The target is the probable endolytic peptidoglycan transglycosylase RlpA from Verrucomicrobiae bacterium.

Target sequence: MTEKWYALTGLAALAFLGVSCQSTSLTNSDFYEPARSSHGETQHGSASWYSVRTNGRRTASGVPLSDHEYTAAHRSLPFGTLVKVTNQRNGRSQIVRITDRGPYIRGRIIDVSKKTADELDMVRSGVIPVEIEVLRAPNQA

Starting binder: MSVDEVIEKVFEILEEEGVEEAIEWLERYLEENGMDARKVAERMLEILDEYPDEEVPSEVYAVLRALYRNIDEYEEMVEEVRRRR

Computed backbone of the complex, before any changes:
Amino acid sequence: MTEKWYALTGLAALAFLGVSCQSTSLTNSDFYEPARSSHGETQHGSASWYSVRTNGRRTASGVPLSDHEYTAAHRSLPFGTLVKVTNQRNGRSQIVRITDRGPYIRGRIIDVSKKTADELDMVRSGVIPVEIEVLRAPNQA
Amino acid sequence: MSVDEVIEKVFEILEEEGVEEAIEWLERYLEENGMDARKVAERMLEILDEYPDEEVPSEVYAVLRALYRNIDEYEEMVEEVRRRR
């Protein structure tokens, strides 16, 4: 029973924590937003944050990750896209630039920089429900 | 090593040494052995889907990001840009 964070038994390592499919009330983007296109529309899901310490400085765009800039990772939005991220629990918002890819976990739609997490008051919580709204793609002519 | 064994090794290094060491080992292993980073990433996603986000250290998601950088992510980006057009 004194196993590491991940069991050495193979596939399902840490199922003993009573995982439920809904441990918190995640926002439902389908219910809130009827849009078919993700560009120029709102999306709902969860967000977390990451930092140079936990990620290193490499990003998918080649722009170094900085704990002092308002940036974020998104699975598919073009790099340079401006996105408004709203913390649904407290209503705080911050505009970020997409510079990285991910997160790749179901339900998590964006990972924000540490500076953004400070502005959204989400550093302690770690994972929060958010709404994101695409404001502008930078390479649109 | 099998994909599952690689993932277990990466998690071991991640816990013992840290995220940069784990990613460096993983990237070296994939290159030297010709293992498909996509298969590793997809398997890792399956494993992580069994855990609530709160249990997964942030560094694990950094490993996933590194895997996707090593997959031909520019090909996915090019395909997404082409799809936008």

All structures and binding outcomes here are computed, not measured.

## Trial 1

What happens when the starting binder receives E16W in helix 1 and Y61Q in helix 4?

Predicted affinity rises, and this design becomes the incumbent. Binder position 16 makes no lasting contact with either side chain. Tyr61 lay against the target's Ile105 and Arg108, while the smaller Gln61 keeps only Ile105. The binder resettles, bringing its Asp53 against target Ile105 and its Glu54 against target Val127. Removing the ring may allow this, but neither replacement is tested alone.

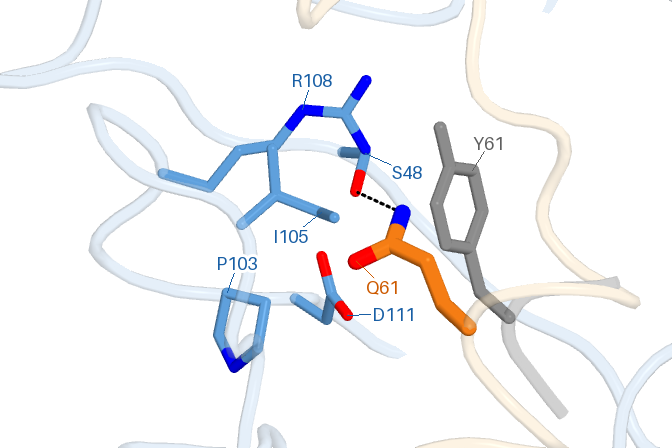
Y61Q near target Ile105 and Arg108, with the old side chain gray, the new one orange and target residues blue. In every panel, a dashed line is a polar contact in that particular model; some don't hold up in repeat predictions, and the text doesn't count them.

## Trial 2

How does the binder fare with I7L in helix 1 and L64V in helix 4?

The pair is predicted to diminish binding sharply and is discarded. Ile7 rested on the target's Trp5, and Leu64 grazed its Tyr104 and Ile105. The variant cannot be placed reliably on the target, so the cause is unclear.

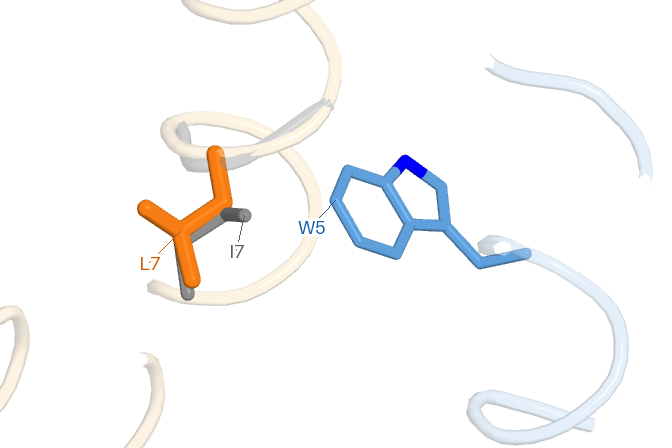
Overlay of I7L beside target Trp5.

## Trial 3

What does the loop replacement D53Q do?

It is predicted to boost binding and is kept. Asp53 touched the target's Ile105 and formed a backbone hydrogen bond to its Arg108. Gln53 retains that bond and adds hydrogen bonds to target Ser46 and Arg108. Its longer reach and an amide that both donates and accepts probably suit this polar spot.

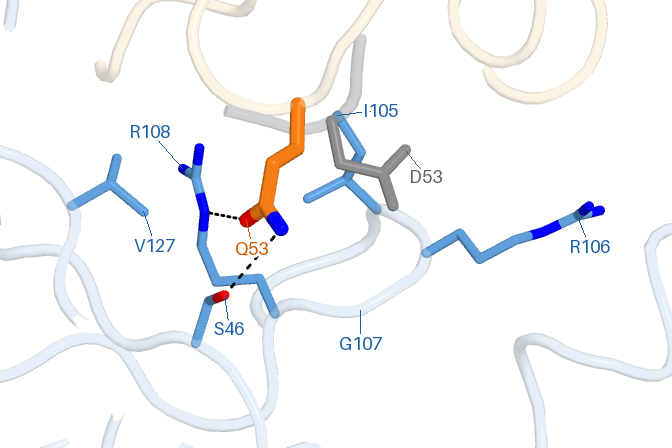
Overlay of D53Q near target Ser46, Ile105 and Arg108.

## Trial 4

Does E46D, in helix 3, matter?

It is predicted to be neutral, so the incumbent stays. Neither acid contacts the target consistently, which may be why shortening the side chain matters little.

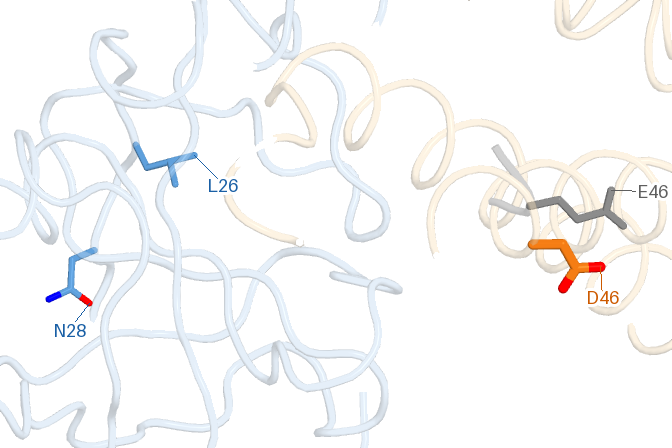
E46D with target Leu26 and Asn28.

## Trial 5

What follows from D4Y in helix 1?

Predicted affinity holds level, and Asp4 remains. The aspartate had no regular partner, and Tyr4 only brushes the target's Phe16. Binder Phe11 also meets target Leu8, but these additions apparently offer too little.

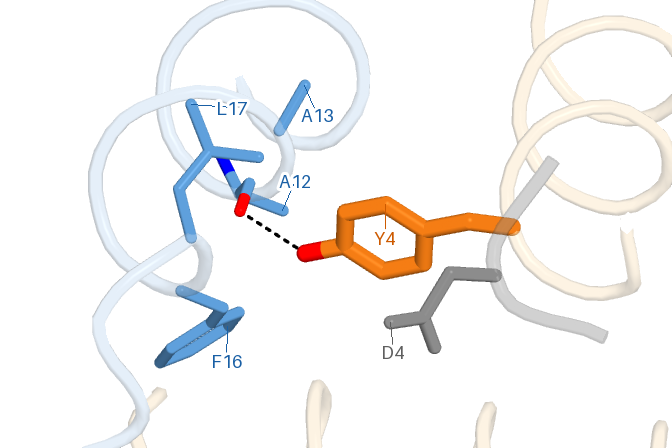
D4Y near target Ala12 and Phe16.

## Trial 6

How do A62G and Y68H, both in helix 4, affect the design?

It ranks far lower, and both are dropped. Ala62 sat against the target's Asn55 and Tyr68 against its Tyr104, but the variant yields no dependable complex. Glycine can loosen a helix and histidine offers less nonpolar surface, so either could be responsible.

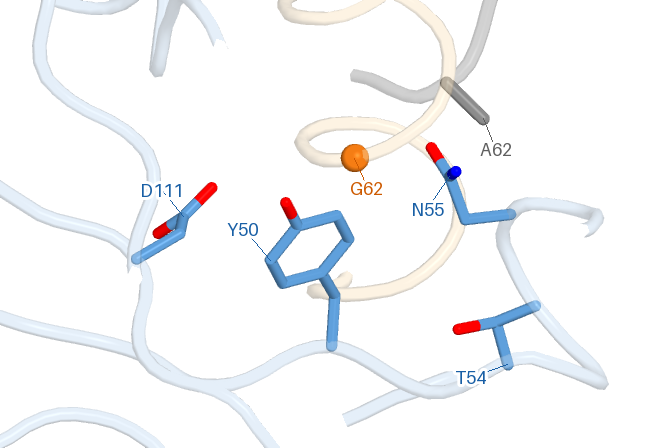
Overlay of A62G near target Thr54 and Asn55.

## Trial 7

What is the effect of Q53E in the loop?

It is predicted to be strongly deleterious, and Gln53 stays. Glu53 touches the target's Ile105 but loses the hydrogen bonds to its Ser46 and Arg108, while binder Arg65 leaves target Arg101. Glutamate matches glutamine in length but cannot donate a side-chain hydrogen bond, suggesting that the neutral amide matters even beside an arginine.

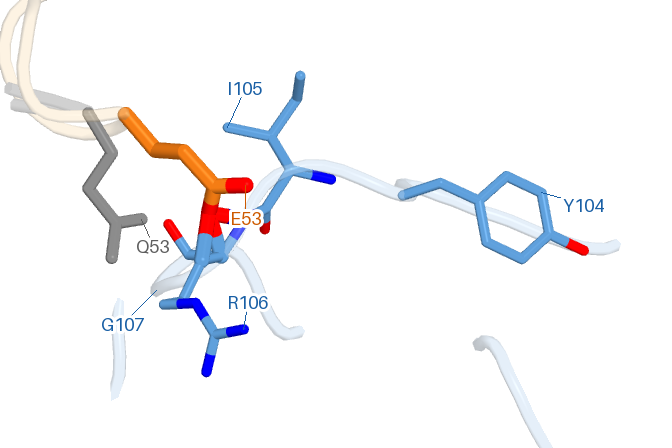
Overlay of Q53E near target Ile105 and Arg106.

## Trial 8

Where does V19R, in helix 2, leave the design?

It ranks lower, so Val19 is retained. Valine nestled against the target's Thr54 and Asn55. Arg19 keeps those contacts and hydrogen-bonds to the backbone of target Arg53 and Thr54. The contacts do not explain the decline, though extra positive charge may be unwelcome near this arginine-rich stretch.

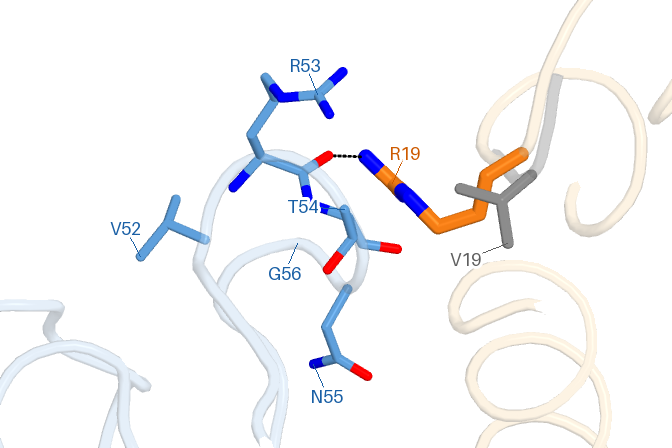
V19R beside target Arg53, Thr54 and Asn55.

## Trial 9

What comes of E15Q in helix 1?

Predicted binding is essentially unchanged, and the incumbent stands. Glu15 had no persistent partner, whereas Gln15 leans on the target's Tyr6, a contact that seems to add little.

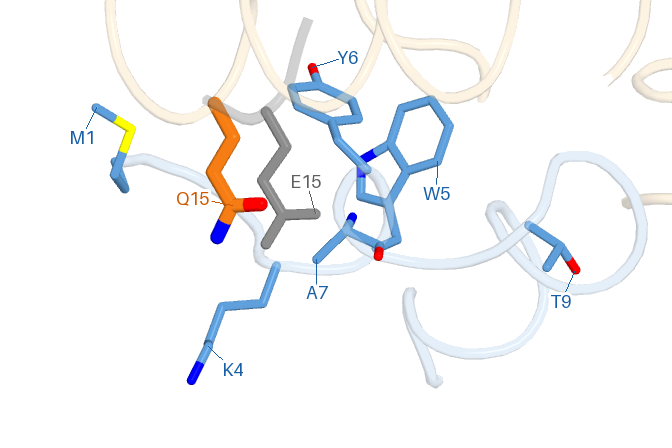
E15Q near target Trp5 and Tyr6.

## Trial 10

How does the loop respond to Y51E?

Predicted affinity falls steeply, and the replacement is rejected. Tyr51 had no stable contact with the target, and Glu51 merely skims its Lys4 as the binder repositions. Contacts alone do not account for this; the loop may need a largely nonpolar residue here.

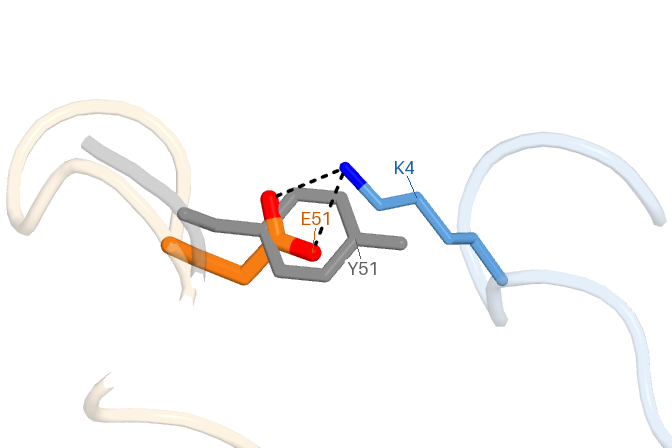
Overlay of Y51E beside target Lys4.

## Trial 11

What happens with Y51I in the loop and L64M in helix 4?

Together they are predicted to be beneficial, and both are carried forward. Ile51, like the tyrosine, holds no contact in this model. Leu64 only grazed the target's Tyr104, whereas Met64 settles against it, and binder Phe11 gains target Leu8. Flexible methionine may fit the ring better, though its share cannot be separated from that of Ile51.

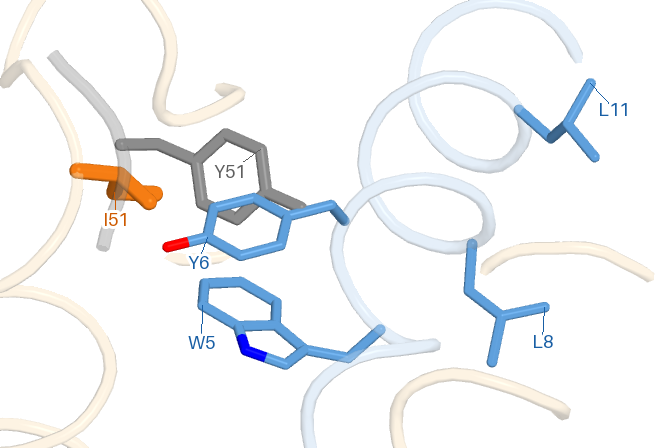
Y51I near target Trp5, Leu8 and Leu11.

## Trial 12

What do L45V in helix 3 and Q53I in the loop produce?

The design ranks much lower and is set aside. The shorter Val45 loses the contact Leu45 made with the target's Tyr104. Ile53 touches target Arg108 and keeps the backbone bond to it, but cannot make glutamine's side-chain hydrogen bonds to that residue and target Ser46. Either loss could contribute.

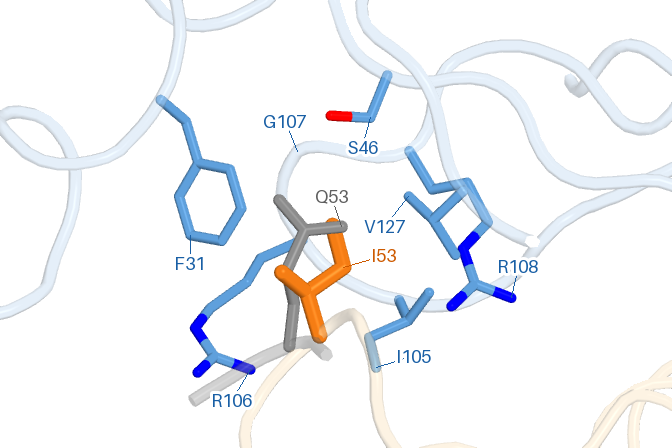
Q53I near target Ser46, Ile105 and Arg108.

## Trial 13

How does E15D in helix 1 combine with E20T in helix 2?

The combination is predicted to be neutral, and neither is adopted. Unlike the unengaged Glu15, Asp15 hydrogen-bonds to the target's Thr2 and Trp5. Thr20 gives up the faint contact of Glu20 with target Gly56. The effects may cancel, or both may be small.

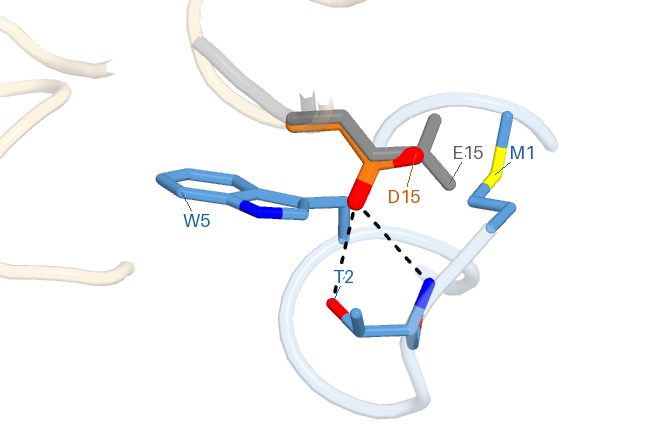
Overlay of E15D near target Thr2 and Trp5.

## Trial 14

What does Y68I do in helix 4?

It is predicted to diminish binding, so Tyr68 remains. Both side chains lie against the target's Tyr104, but a flat aromatic ring probably complements it better than branched isoleucine does.

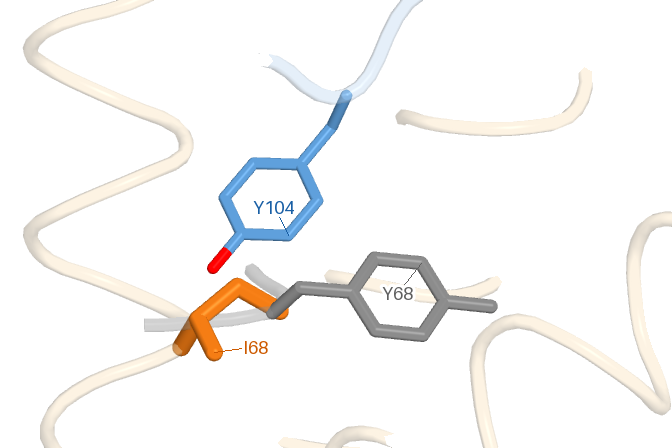
Y68I beside target Tyr104.

## Trial 15

What is the result of A62I in helix 4?

Predicted affinity falls drastically, and Ala62 is kept. Alanine fitted against the target's Asn55, while the isoleucine variant has no trustworthy bound arrangement. There is probably too little room for a bulky side chain.

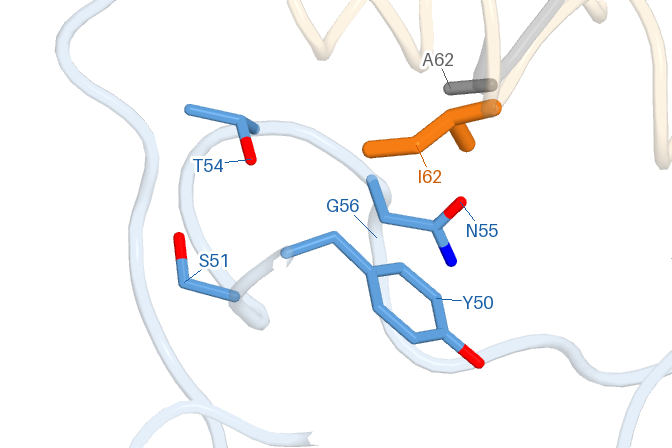
Overlay of A62I near target Tyr50, Thr54 and Asn55.

## Trial 16

How does E15D in helix 1 fare alongside I47P in helix 3?

The pair is predicted to be highly deleterious and is abandoned. Neither original residue had a lasting contact, and this time Asp15 has none either. Pro47 meets the target's Trp5, but binder Asp49 loses its salt bridge to target Arg106, and binder Phe11 leaves target Leu8. Distortion of the helix by proline is a plausible cause, though it is not tested alone.

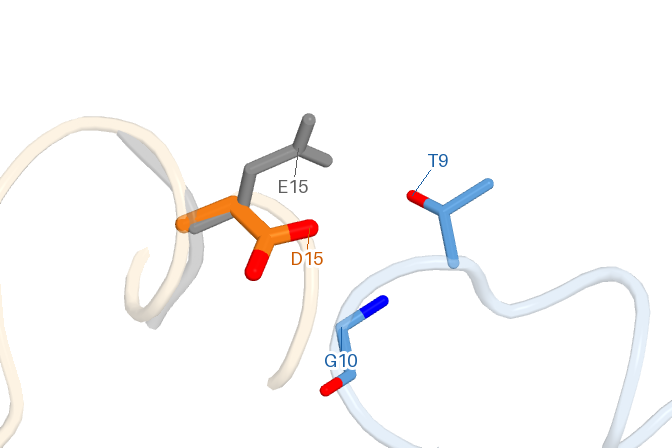
Overlay of E15D with target Thr9 and Gly10.

## Trial 17

What follows from D4M in helix 1?

The design ranks higher and becomes the incumbent. Where Asp4 had no partner, Met4 lies against Ala12 and Phe16 of the target's hydrophobic helix. Binder Gln53 also gains target Val127. A flexible nonpolar chain may fit this surface better than aspartate or the rigid tyrosine tried earlier.

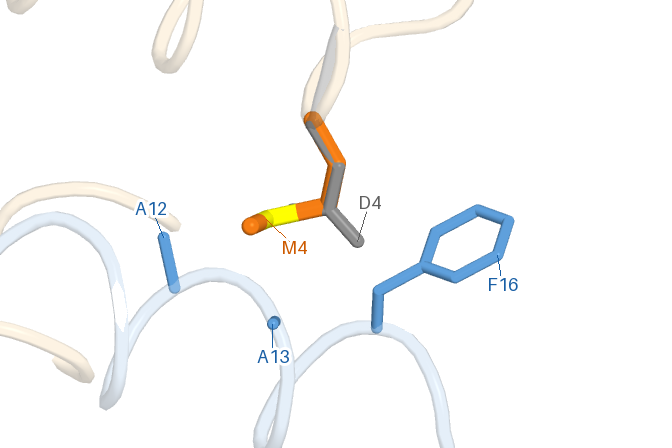
Overlay of D4M near target Ala12 and Phe16.

## Trial 18

What happens with V56I in the loop and M64Y in helix 4?

They are predicted to diminish binding greatly, and the incumbent stays. Binder position 56 still touches the target's Ile105, and position 64 its Tyr104. However, binder Leu45 loses contact with that tyrosine, and binder Gln61 loses a hydrogen bond to its backbone. Added bulk at either position may push these neighbors away.

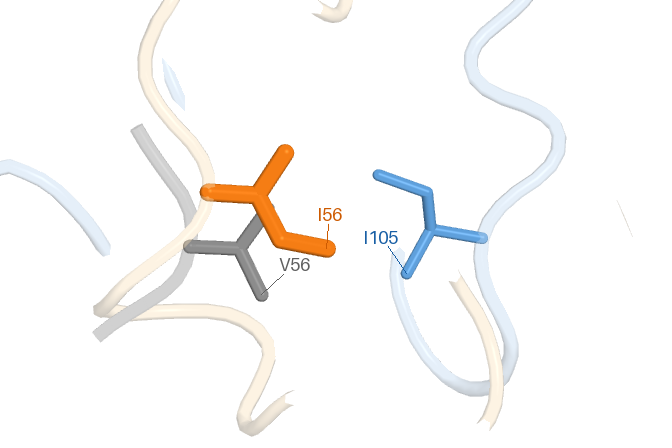
V56I beside target Ile105.

## What the predictions favor

The best design carries D4M, E16W, Y51I, D53Q, Y61Q and L64M. It ranks far higher than the starting binder, and its interface is predicted with confidence.

Final binder: MSVMEVIEKVFEILEWEGVEEAIEWLERYLEENGMDARKVAERMLEILDEIPQEEVPSEVQAVMRALYRNIDEYEEMVEEVRRRR

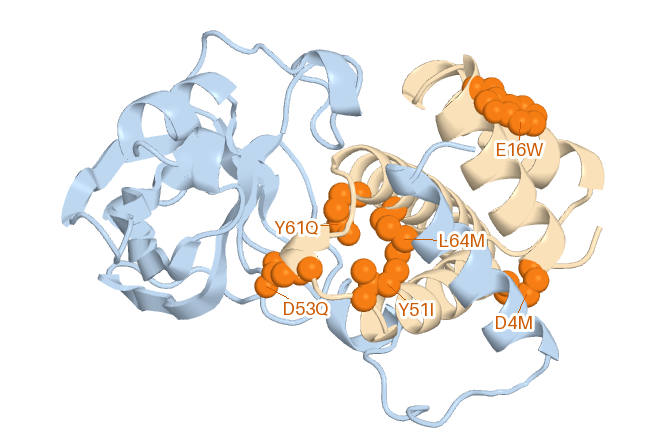
The final complex, with the target pale blue, the binder pale orange and side chains that differ from the start as orange spheres.

The predictions favor surrounding the target's Tyr104 and Ile105 with binder Leu45, Val56, Gln61, Met64 and Tyr68. An aromatic ring is preferred to isoleucine at 68, while the other choices are unchanged residues or were tested only in pairs. At binder position 53, glutamine is favored over either acid, probably for its hydrogen bonds to target Ser46 and Arg108.

Against the target's hydrophobic helix, the models favor nonpolar binder residues: Met4 at Ala12 and Phe16, with Phe11 and Ile51 at Leu8 in the final complex. Beside target Thr54 and Asn55, they favor the compact binder residues Val19 and Ala62. Modelled salt bridges join binder Arg65 to target Asp111, binder Asp49 to target Arg106, and binder Glu27 and Glu73 to target Arg58, though none is tested directly.

The predictions argue against glutamate at binder positions 51 and 53, arginine at 19 and bulk at 62. Less certainly, they disfavor proline in helix 3 and enlarging positions 56 and 64 together.